Student: A loop tyrosine, next to a phenylalanine, stands out in the mostly helical site on this target, a MarR family transcriptional regulator from Bacteroidota. The binder is an antibody Fv.

Target: MSEEEFDVMDELYFVQSFDYLKETLELGTKEILTALDSLYKQGLIKCLTAPDEECFYTVNVLEEGEKLFFLATKKGLMAHNTI

Starting binder: VH: EVQLVESGGGLVQPGGSLRLSCAASGFTFSDYIMNWVRQAPGKGLEWVGEITPKELDNTTHYAESVKGRFTISRDDSKNSLYLQMNSLKTEDTAVYYCARKVVPLLDPDLPRGGLDPWGQGTTVTVSS VL: DIVMTQTPLSLSVTPGQPASISCKSSQSLSFAPGHYYLNWVLQKPGQSPQRLIYEASNRASGVPDRFSGSGSGTDFTLKISRVEAEDVGVYYCMQTRRSITFGQGTKLEIK

The predicted pose of the binder on its target:
């Protein structure tokens, strides 16, 4: 897990919007989207269209991520607690 | 009862090899990140390494002081954690503990965070 | 690696008196609001280490309420309100953000 991915995961123990991540992290939009895309492809986060509505389709995080919400999966939380 | 029991310690010459075992009981061993921690005589605690569950591909990580010489493995069918120690040095003399990492917020029924439980330890002495 | 610095490294305390141990990390240990990667471990003489405090301030099962943890970010404190003879041992702070690193330990003795 990269430094950027780890810092993003710090914020995803609870559902968070992209805007929250942008305001909270000292990272640019491209860095955040790249980290989210990598985490999503590894199955470490899931995407939501609203705080209580999961995406059940395959998401293109690089294109759609700015309008989405995110939450760590159980696998993601475990991966966040290792190197 | 959640329990970890180490075994396999002993006296070995510098350059030698030794394999430690840690038997787990009372929890679903295959679900947890497992760790080795050591303590040299009269010294503090030093993390040795970790191994992840199969869900995370049993990836291992090591302290720089042991990288390339020590190998952590697990056998989930036997609820067992192992530490293979090669090219042993006198500075590897220590009590070796296994410990379970408790992931925050992963399981609401378990205490959150830290290393719990710890085993009772097994002593490794590397001496001429 | 995150460096953990404990002070003091040794304490000699009269029974019934308070004790305080400081732990400072080289990086923030915060995750999510109100959650921390900081833990305290006690090793009593001749025993294996045992979890004392998790997430900076939560006592592990069976830990007496005279033990309390506090702090946030990079600065954390363990306090014992009234030291008893059974509290003798070495206290370690430990971070679990990525790898695991320990402070140097604080040896608590009875004066």
């Amino acid at each position: 897990m990269s430094e950027e991915e780890f810092d993003v995961m710090d914020e995803l123990y609870f559902v968070q919007s992209f805007d929250y991540l942008k305001e909270t992290l000292e990272l640019g939009t491209k860095e955040i989207l790249t980290a989210l895309d990598s985490l999503y492809k590894q199955g470490l986060i899931k995407c939501l269209t609203a705080p209580d509505e999961e995406c059940f389709y395959t998401v293109n995080v690089l294109e759609e991520g700015e309008k989405l919400f995110f939450l760590a999966t159980k696998k993601g939380l475990m991966a966040h607690n290792t190197i | 009862e959640v329990q970890l029991v180490e075994s396999g310690g002993g006296l070995v010459q510098p350059g030698g090899s030794l394999r430690l075992s840690c038997a787990a009981s009372g929890f679903t061993f295959s679900d947890y990140i497992m760790n080795w921690v050591r303590q040299a005589p009269g010294k503090g605690l030093e993390w040795v390494g970790e191994i992840t569950p199969k869900e995370l591909d049993n990836t291992t990580h090591y302290a720089e002081s042991v990288k390339g010489r020590f190998t952590i493995s697990r056998d989930d069918s036997k609820n067992s954690l192992y530490l293979q120690m090669n090219s042993l040095k006198t500075e590897d003399t220590a009590v070796y503990y296994c410990a379970r990492k408790v992931v925050p917020l992963l399981d609401p029924d378990l205490p959150r965070g830290g290393l719990d439980p710890w085993g009772q330890g097994t002593t490794v002495t590397v001496s001429s | 690696d995150i460096v953990m610095t404990q002070t003091p490294l040794s304490l000699s305390v009269t029974p019934g008196q308070p004790a305080s141990i400081s732990c400072k990390s080289s990086q923030s240990l915060s995750f999510a609001p109100g959650h921390y990667y900081l833990n305290w471990v006690l090793q009593k003489p001749g025993q294996s280490p045992q979890r004392l405090i998790y997430e900076a301030s939560n006592r592990a099962s069976g830990v007496p309420d005279r033990f309390s943890g506090s702090g946030s970010g990079t600065d954390f404190t363990l306090k014992i309100s009234r030291v008893e003879a059974e509290d003798v041992g070495v206290y370690y702070c430990m971070q679990t953000r990525r790898s695991i690193t320990f402070g140097q330990g604080t040896k608590l003795e009875i004066k």

Tutor: Every structure and outcome here comes from computation, not from an assay. H: and L: mark the binder's heavy and light chains, target residues have no prefix, and numbering is sequential along each chain. That tyrosine is Y13. Each mutant is built on and compared with the template, the best design so far.

Student: How does H:L106V affect the favourability of binding?

Tutor: It is predicted to be about the same, so the template stays. In CDR-H3, leucine rests against K74, whereas valine meets L77, and L:Y37 gains a hydrogen bond to Y13. A smaller hydrophobic side chain seems acceptable here.

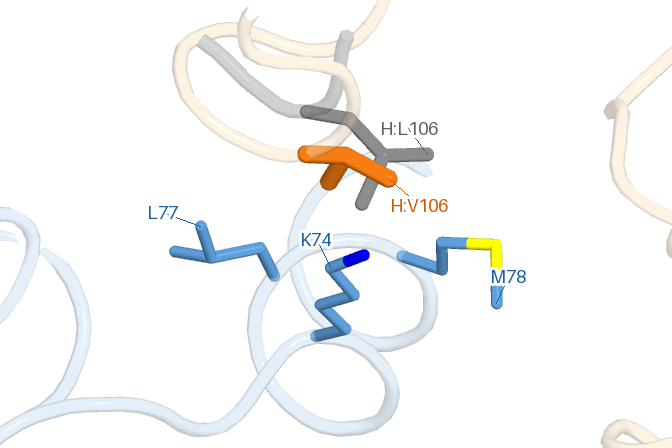
H:L106V near K74, L77 and M78, with the old side chain gray, the new one orange and target residues blue. Each close-up shows one of several predicted models, with close polar atoms joined by dashes; the description keeps to bonds found in a majority of the models.

Student: If we make H:E55H and L:S99W, do we lose affinity?

Tutor: Yes, predicted affinity falls sharply. In the template, H:E55 lies against K75 and L:S99 against I83. The mutant cannot be placed reliably, so lost charge attraction and crowding by tryptophan are only possibilities.

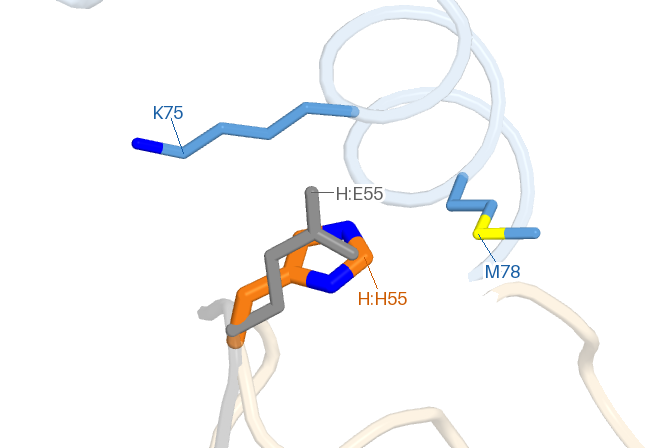
H:E55H with target K75 and M78.

Student: What's H:I33E likely to do to binding?

Tutor: Likely diminish it greatly. This CDR-H1 isoleucine sits against N81. Partly burying a charge there may be costly, though the glutamate's position is uncertain.

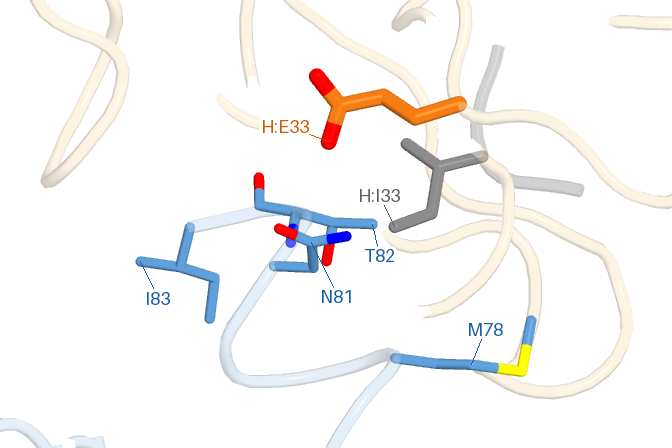
H:I33E with target M78, N81, T82 and I83.

Student: In which direction do H:T52Q and H:E55D push binding?

Tutor: Downward, in the prediction. The original CDR-H2 residues touch T82 and K75 respectively. Lengthening one and shortening the other may spoil the fit, but there is no dependable structure to confirm that.

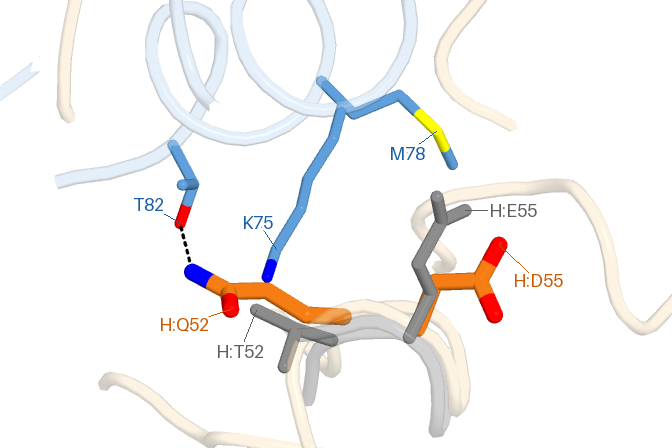
H:T52Q and H:E55D with target K75, M78 and T82.

Student: I'm deciding whether to order L:F31Y with L:R98S. Does it bind better or worse than the template?

Tutor: Worse; predicted binding drops. L:F31 lies against D10 and Y13, while L:R98 forms a salt bridge with E3, touches F6 and hydrogen-bonds to the S2 backbone. Serine cannot make that salt bridge, but the new contacts are unclear and either edit could be responsible.

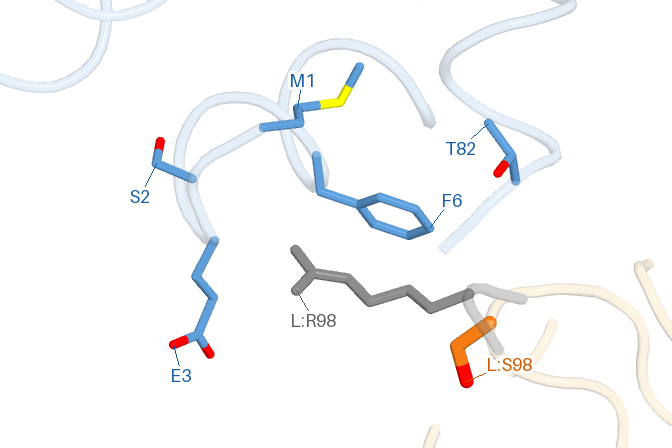
L:R98S with target S2, E3 and F6.

Student: How is the favourability of binding affected by L:F31N with L:S99Y?

Tutor: It is computed to go down. An aromatic ring disappears beside D10 and Y13, and another replaces the small serine by I83. With the mutant's placement unresolved, the contacts cannot say which matters.

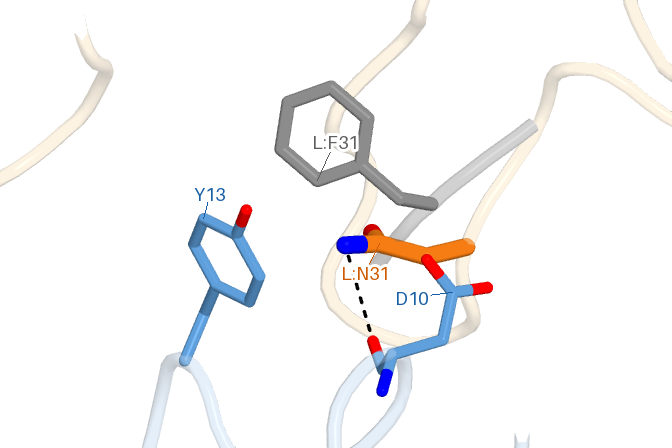
L:F31N with target D10 and Y13.

Student: If we make H:L106D, do we lose affinity?

Tutor: Yes, modelled affinity falls, and no trustworthy pose emerges. An acid might look suited to leucine's neighbour K74, but since valine is tolerated, this position probably prefers nonpolar contact.

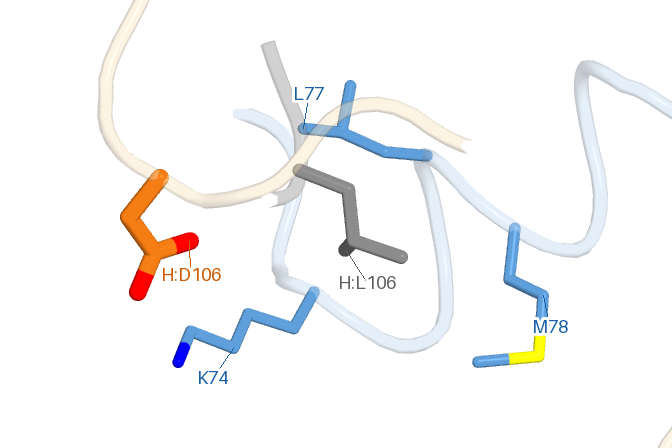
H:L106D laid onto the template's pose, with target K74, L77 and M78.

Student: What are H:D31I and L:R98F likely to do together?

Tutor: Likely weaken binding a great deal. H:D31 only grazes M78, whereas L:R98 pairs with E3. Losing that charge pair is a plausible cause, but the edits come together and the mutant's geometry is uncertain.

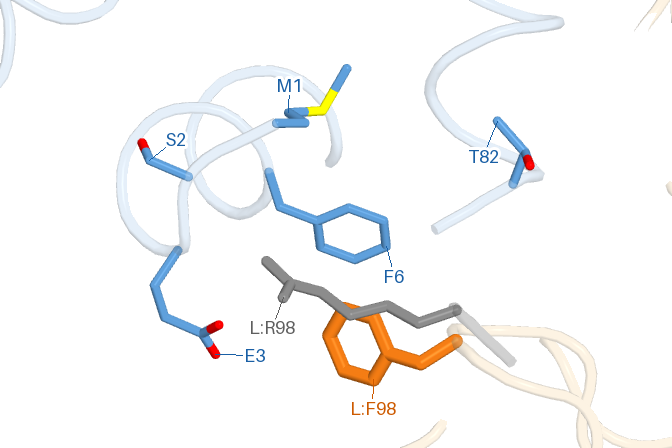
L:R98F laid onto the template's pose, with target S2, E3 and F6.

Student: Which way do H:P53R and H:L56D push binding?

Tutor: Steeply downward, by prediction. H:P53 touches M78, and H:L56 nestles against K75, M78 and A79. Charges probably suit this largely nonpolar helix surface poorly, though the mutant has no reliable placement.

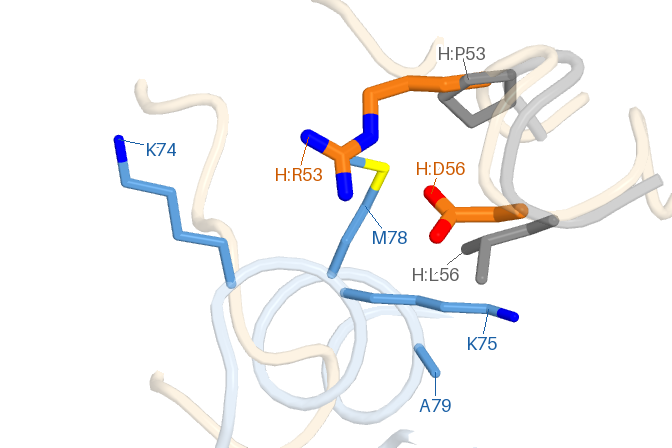
H:P53R and H:L56D laid onto the template's pose, with target K74, K75, M78 and A79.

Student: Suppose I order L:Y37K. Does it bind better or worse?

Tutor: Far better in the prediction, and it becomes the template. The CDR-L1 tyrosine hydrogen-bonds to D10 and H80; lysine bonds to Y13, H80 and N81. Its flexible chain and amino group may suit this polar cluster better, although no salt bridge to D10 appears. The gain comes even as L:A32 loses contact with F14 and L:R97 loses its salt bridge to D7.

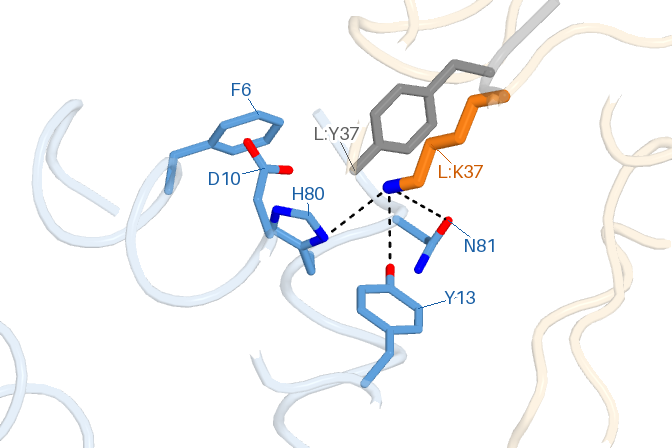
L:Y37K with target D10, Y13, H80 and N81.

Student: How do L:R97Y and L:R98Y affect the favourability of binding?

Tutor: It is predicted to go down sharply. These CDR-L3 arginines form salt bridges with D10 and E3 respectively. Both tyrosines still touch F6, L:Y97 hydrogen-bonds to D10, L:Y98 reaches I83, and L:A32 regains F14. Those contacts apparently cannot replace charge pairing with this acidic helix.

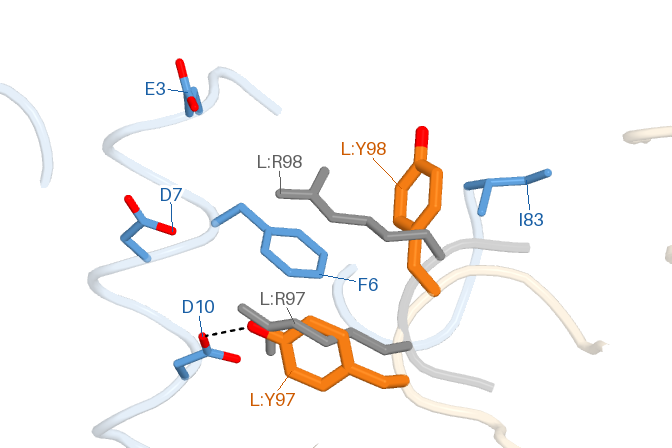
L:R97Y and L:R98Y with target E3, F6, D7, D10 and I83.

Student: If we make L:F31N alone, do we lose affinity?

Tutor: Yes, computed affinity falls. Both side chains touch Y13, but a small amide presumably offers its ring a poorer surface than phenylalanine does.

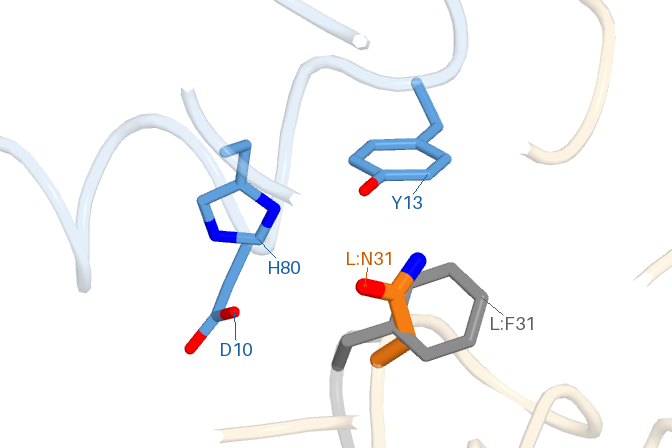
L:F31N with target D10, Y13 and H80.

Student: What are H:K101D and L:R97H likely to do to binding?

Tutor: Likely diminish it severely. H:K101 lies along N81 and hydrogen-bonds to its backbone, while L:R97 meets F6 and pairs with D10. Both edits remove positive charge facing an acidic target, which may matter, but the resulting arrangement is unclear.

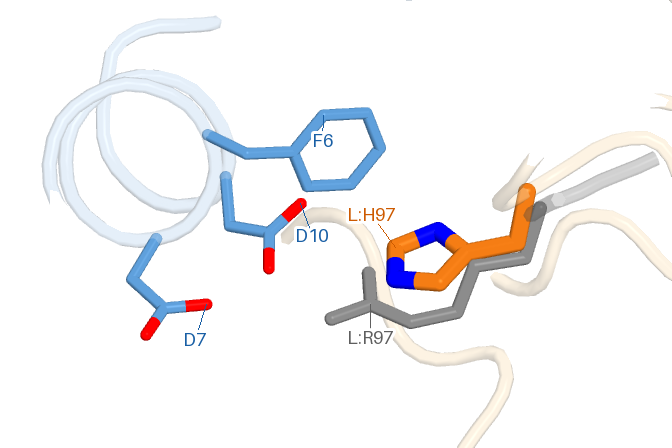
L:R97H with target F6, D7 and D10.

Student: In which direction do L:P33N and L:A60D push binding?

Tutor: Upward, in the prediction, and both join L:Y37K in the template. Like the proline, L:N33 only brushes E11 and Y20, and neither L:A60 nor L:D60 makes steady target contact. However, L:A32 gains a backbone-to-backbone hydrogen bond with D10 and settles against Y13 and F14. Removing the neighbouring proline may let CDR-L1 seat better, though neither edit is tested alone.

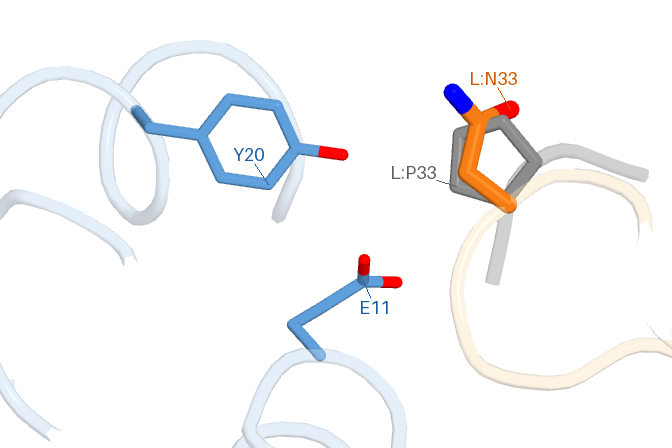
L:P33N with target E11 and Y20.

Student: I'm considering ordering H:K101Q with L:K37S. Better or worse than the template?

Tutor: Worse; expected binding drops. Glutamine keeps the hydrogen bond to the N81 backbone but loses the packing there. Serine, probably too short, gives up the bonds to Y13 and N81. Either loss could contribute.

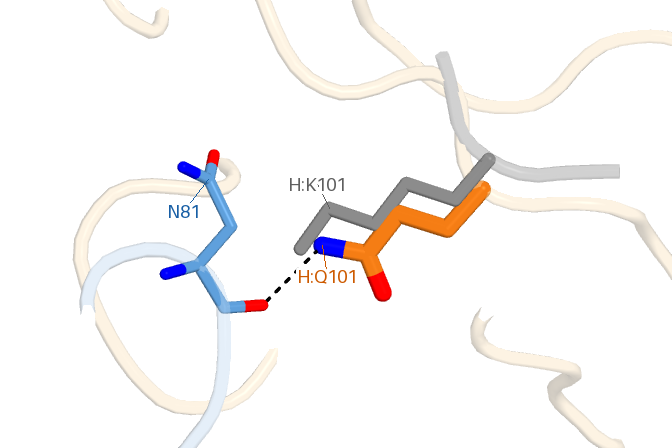
H:K101Q with target N81.

Student: How does H:K101D by itself affect the favourability of binding?

Tutor: It is computed to go down a long way. Lysine's hydrogen bond and packing at N81 dwindle to a glancing touch. Aspartate is short and cannot donate a hydrogen bond to a backbone carbonyl, which plausibly explains the loss.

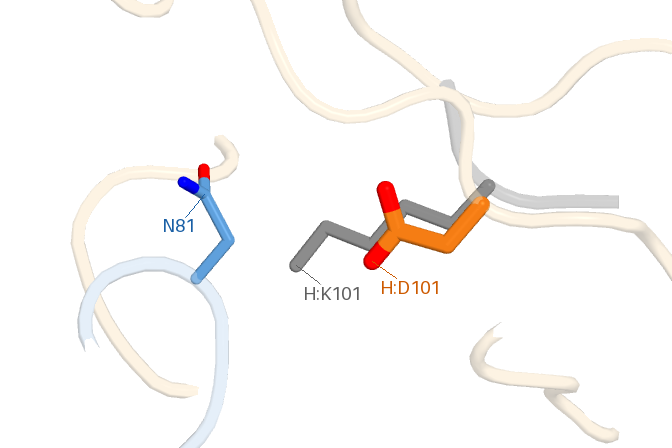
H:K101D with target N81.

Student: If we make H:E55K, do we lose affinity?

Tutor: Yes, predicted affinity falls. Both side chains rest against K75 and M78, so the contacts alone don't explain it. Repulsion from K75 is a reasonable guess.

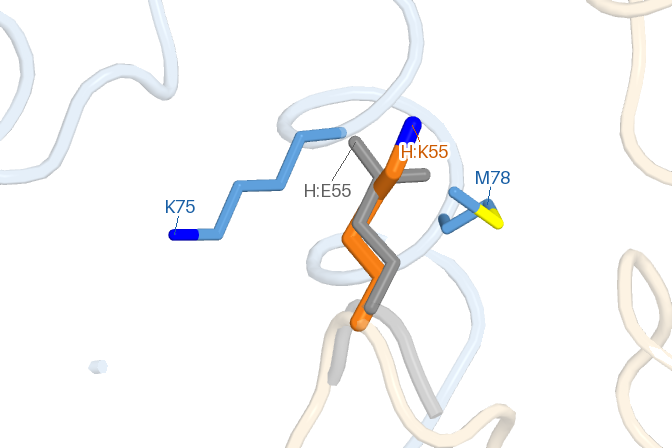
H:E55K with target K75 and M78.

Student: What are H:L106K and L:K37R likely to do to binding?

Tutor: Likely diminish it greatly. H:L106 covers K74, L77 and M78 in this template, while lysine finds no lasting contact. L:R37 keeps the Y13 bond, trades N81 for H80 and forms a salt bridge with D10. Elsewhere, H:I33 gains N81 and H:W47 gains I83, but H:L105 leaves Y13 and F14 for L77, and L:A32 loses F14. Lost hydrophobic packing may outweigh the gains, though the edits' effects cannot be separated.

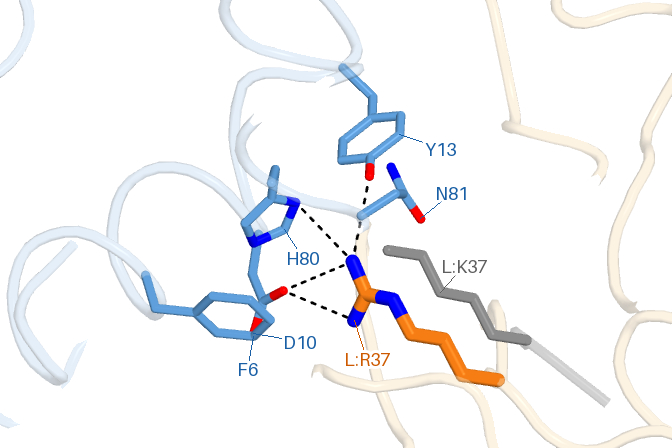
L:K37R with target D10, Y13, H80 and N81.

Student: Which design comes out best overall?

Tutor: The one carrying L:Y37K, L:P33N and L:A60D. It is predicted to bind far better than the start, with a confidently modelled interface.

Final binder: VH: EVQLVESGGGLVQPGGSLRLSCAASGFTFSDYIMNWVRQAPGKGLEWVGEITPKELDNTTHYAESVKGRFTISRDDSKNSLYLQMNSLKTEDTAVYYCARKVVPLLDPDLPRGGLDPWGQGTTVTVSS VL: DIVMTQTPLSLSVTPGQPASISCKSSQSLSFANGHYKLNWVLQKPGQSPQRLIYEASNRDSGVPDRFSGSGSGTDFTLKISRVEAEDVGVYYCMQTRRSITFGQGTKLEIK

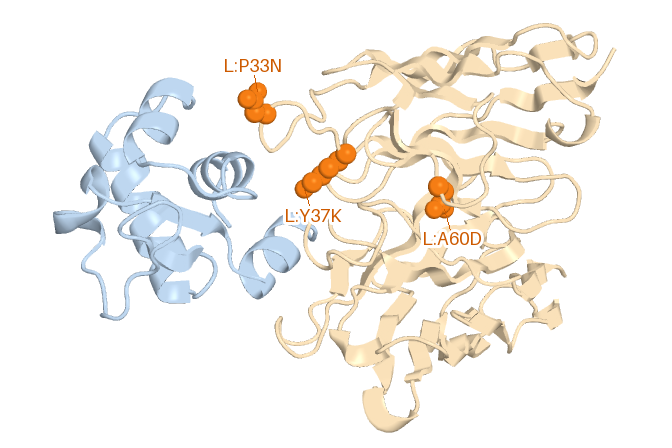
The final complex, with the target pale blue, the binder pale orange and the side chains changed by L:Y37K, L:P33N and L:A60D as orange spheres.

Student: So what does this target want from a binder?

Tutor: The predictions favour long, positively charged hydrogen-bond donors around N81: L:K37 reaching Y13 and N81, and H:K101 reaching the N81 backbone. Single edits support both. They also favour keeping L:R97 and L:R98 against D10, E3 and F6, though that evidence comes from combined edits.

Around these, they favour nonpolar contact: aromatic L:F31 on Y13, leucine or valine at H:106 near K74 and L77, and probably H:P53 and H:L56 on M78. In the final model, H:L105 and L:A32 cover Y13 and F14, while H:E50 and H:H61 hydrogen-bond to T82, although no edit tests those positions. Keep H:E55 beside K75, and carry L:N33 and L:D60 as a pair.

The predictions argue against acids at H:33, H:101 and H:106, lysine at H:55, asparagine at L:31, and trading the CDR-L3 arginines for aromatic rings.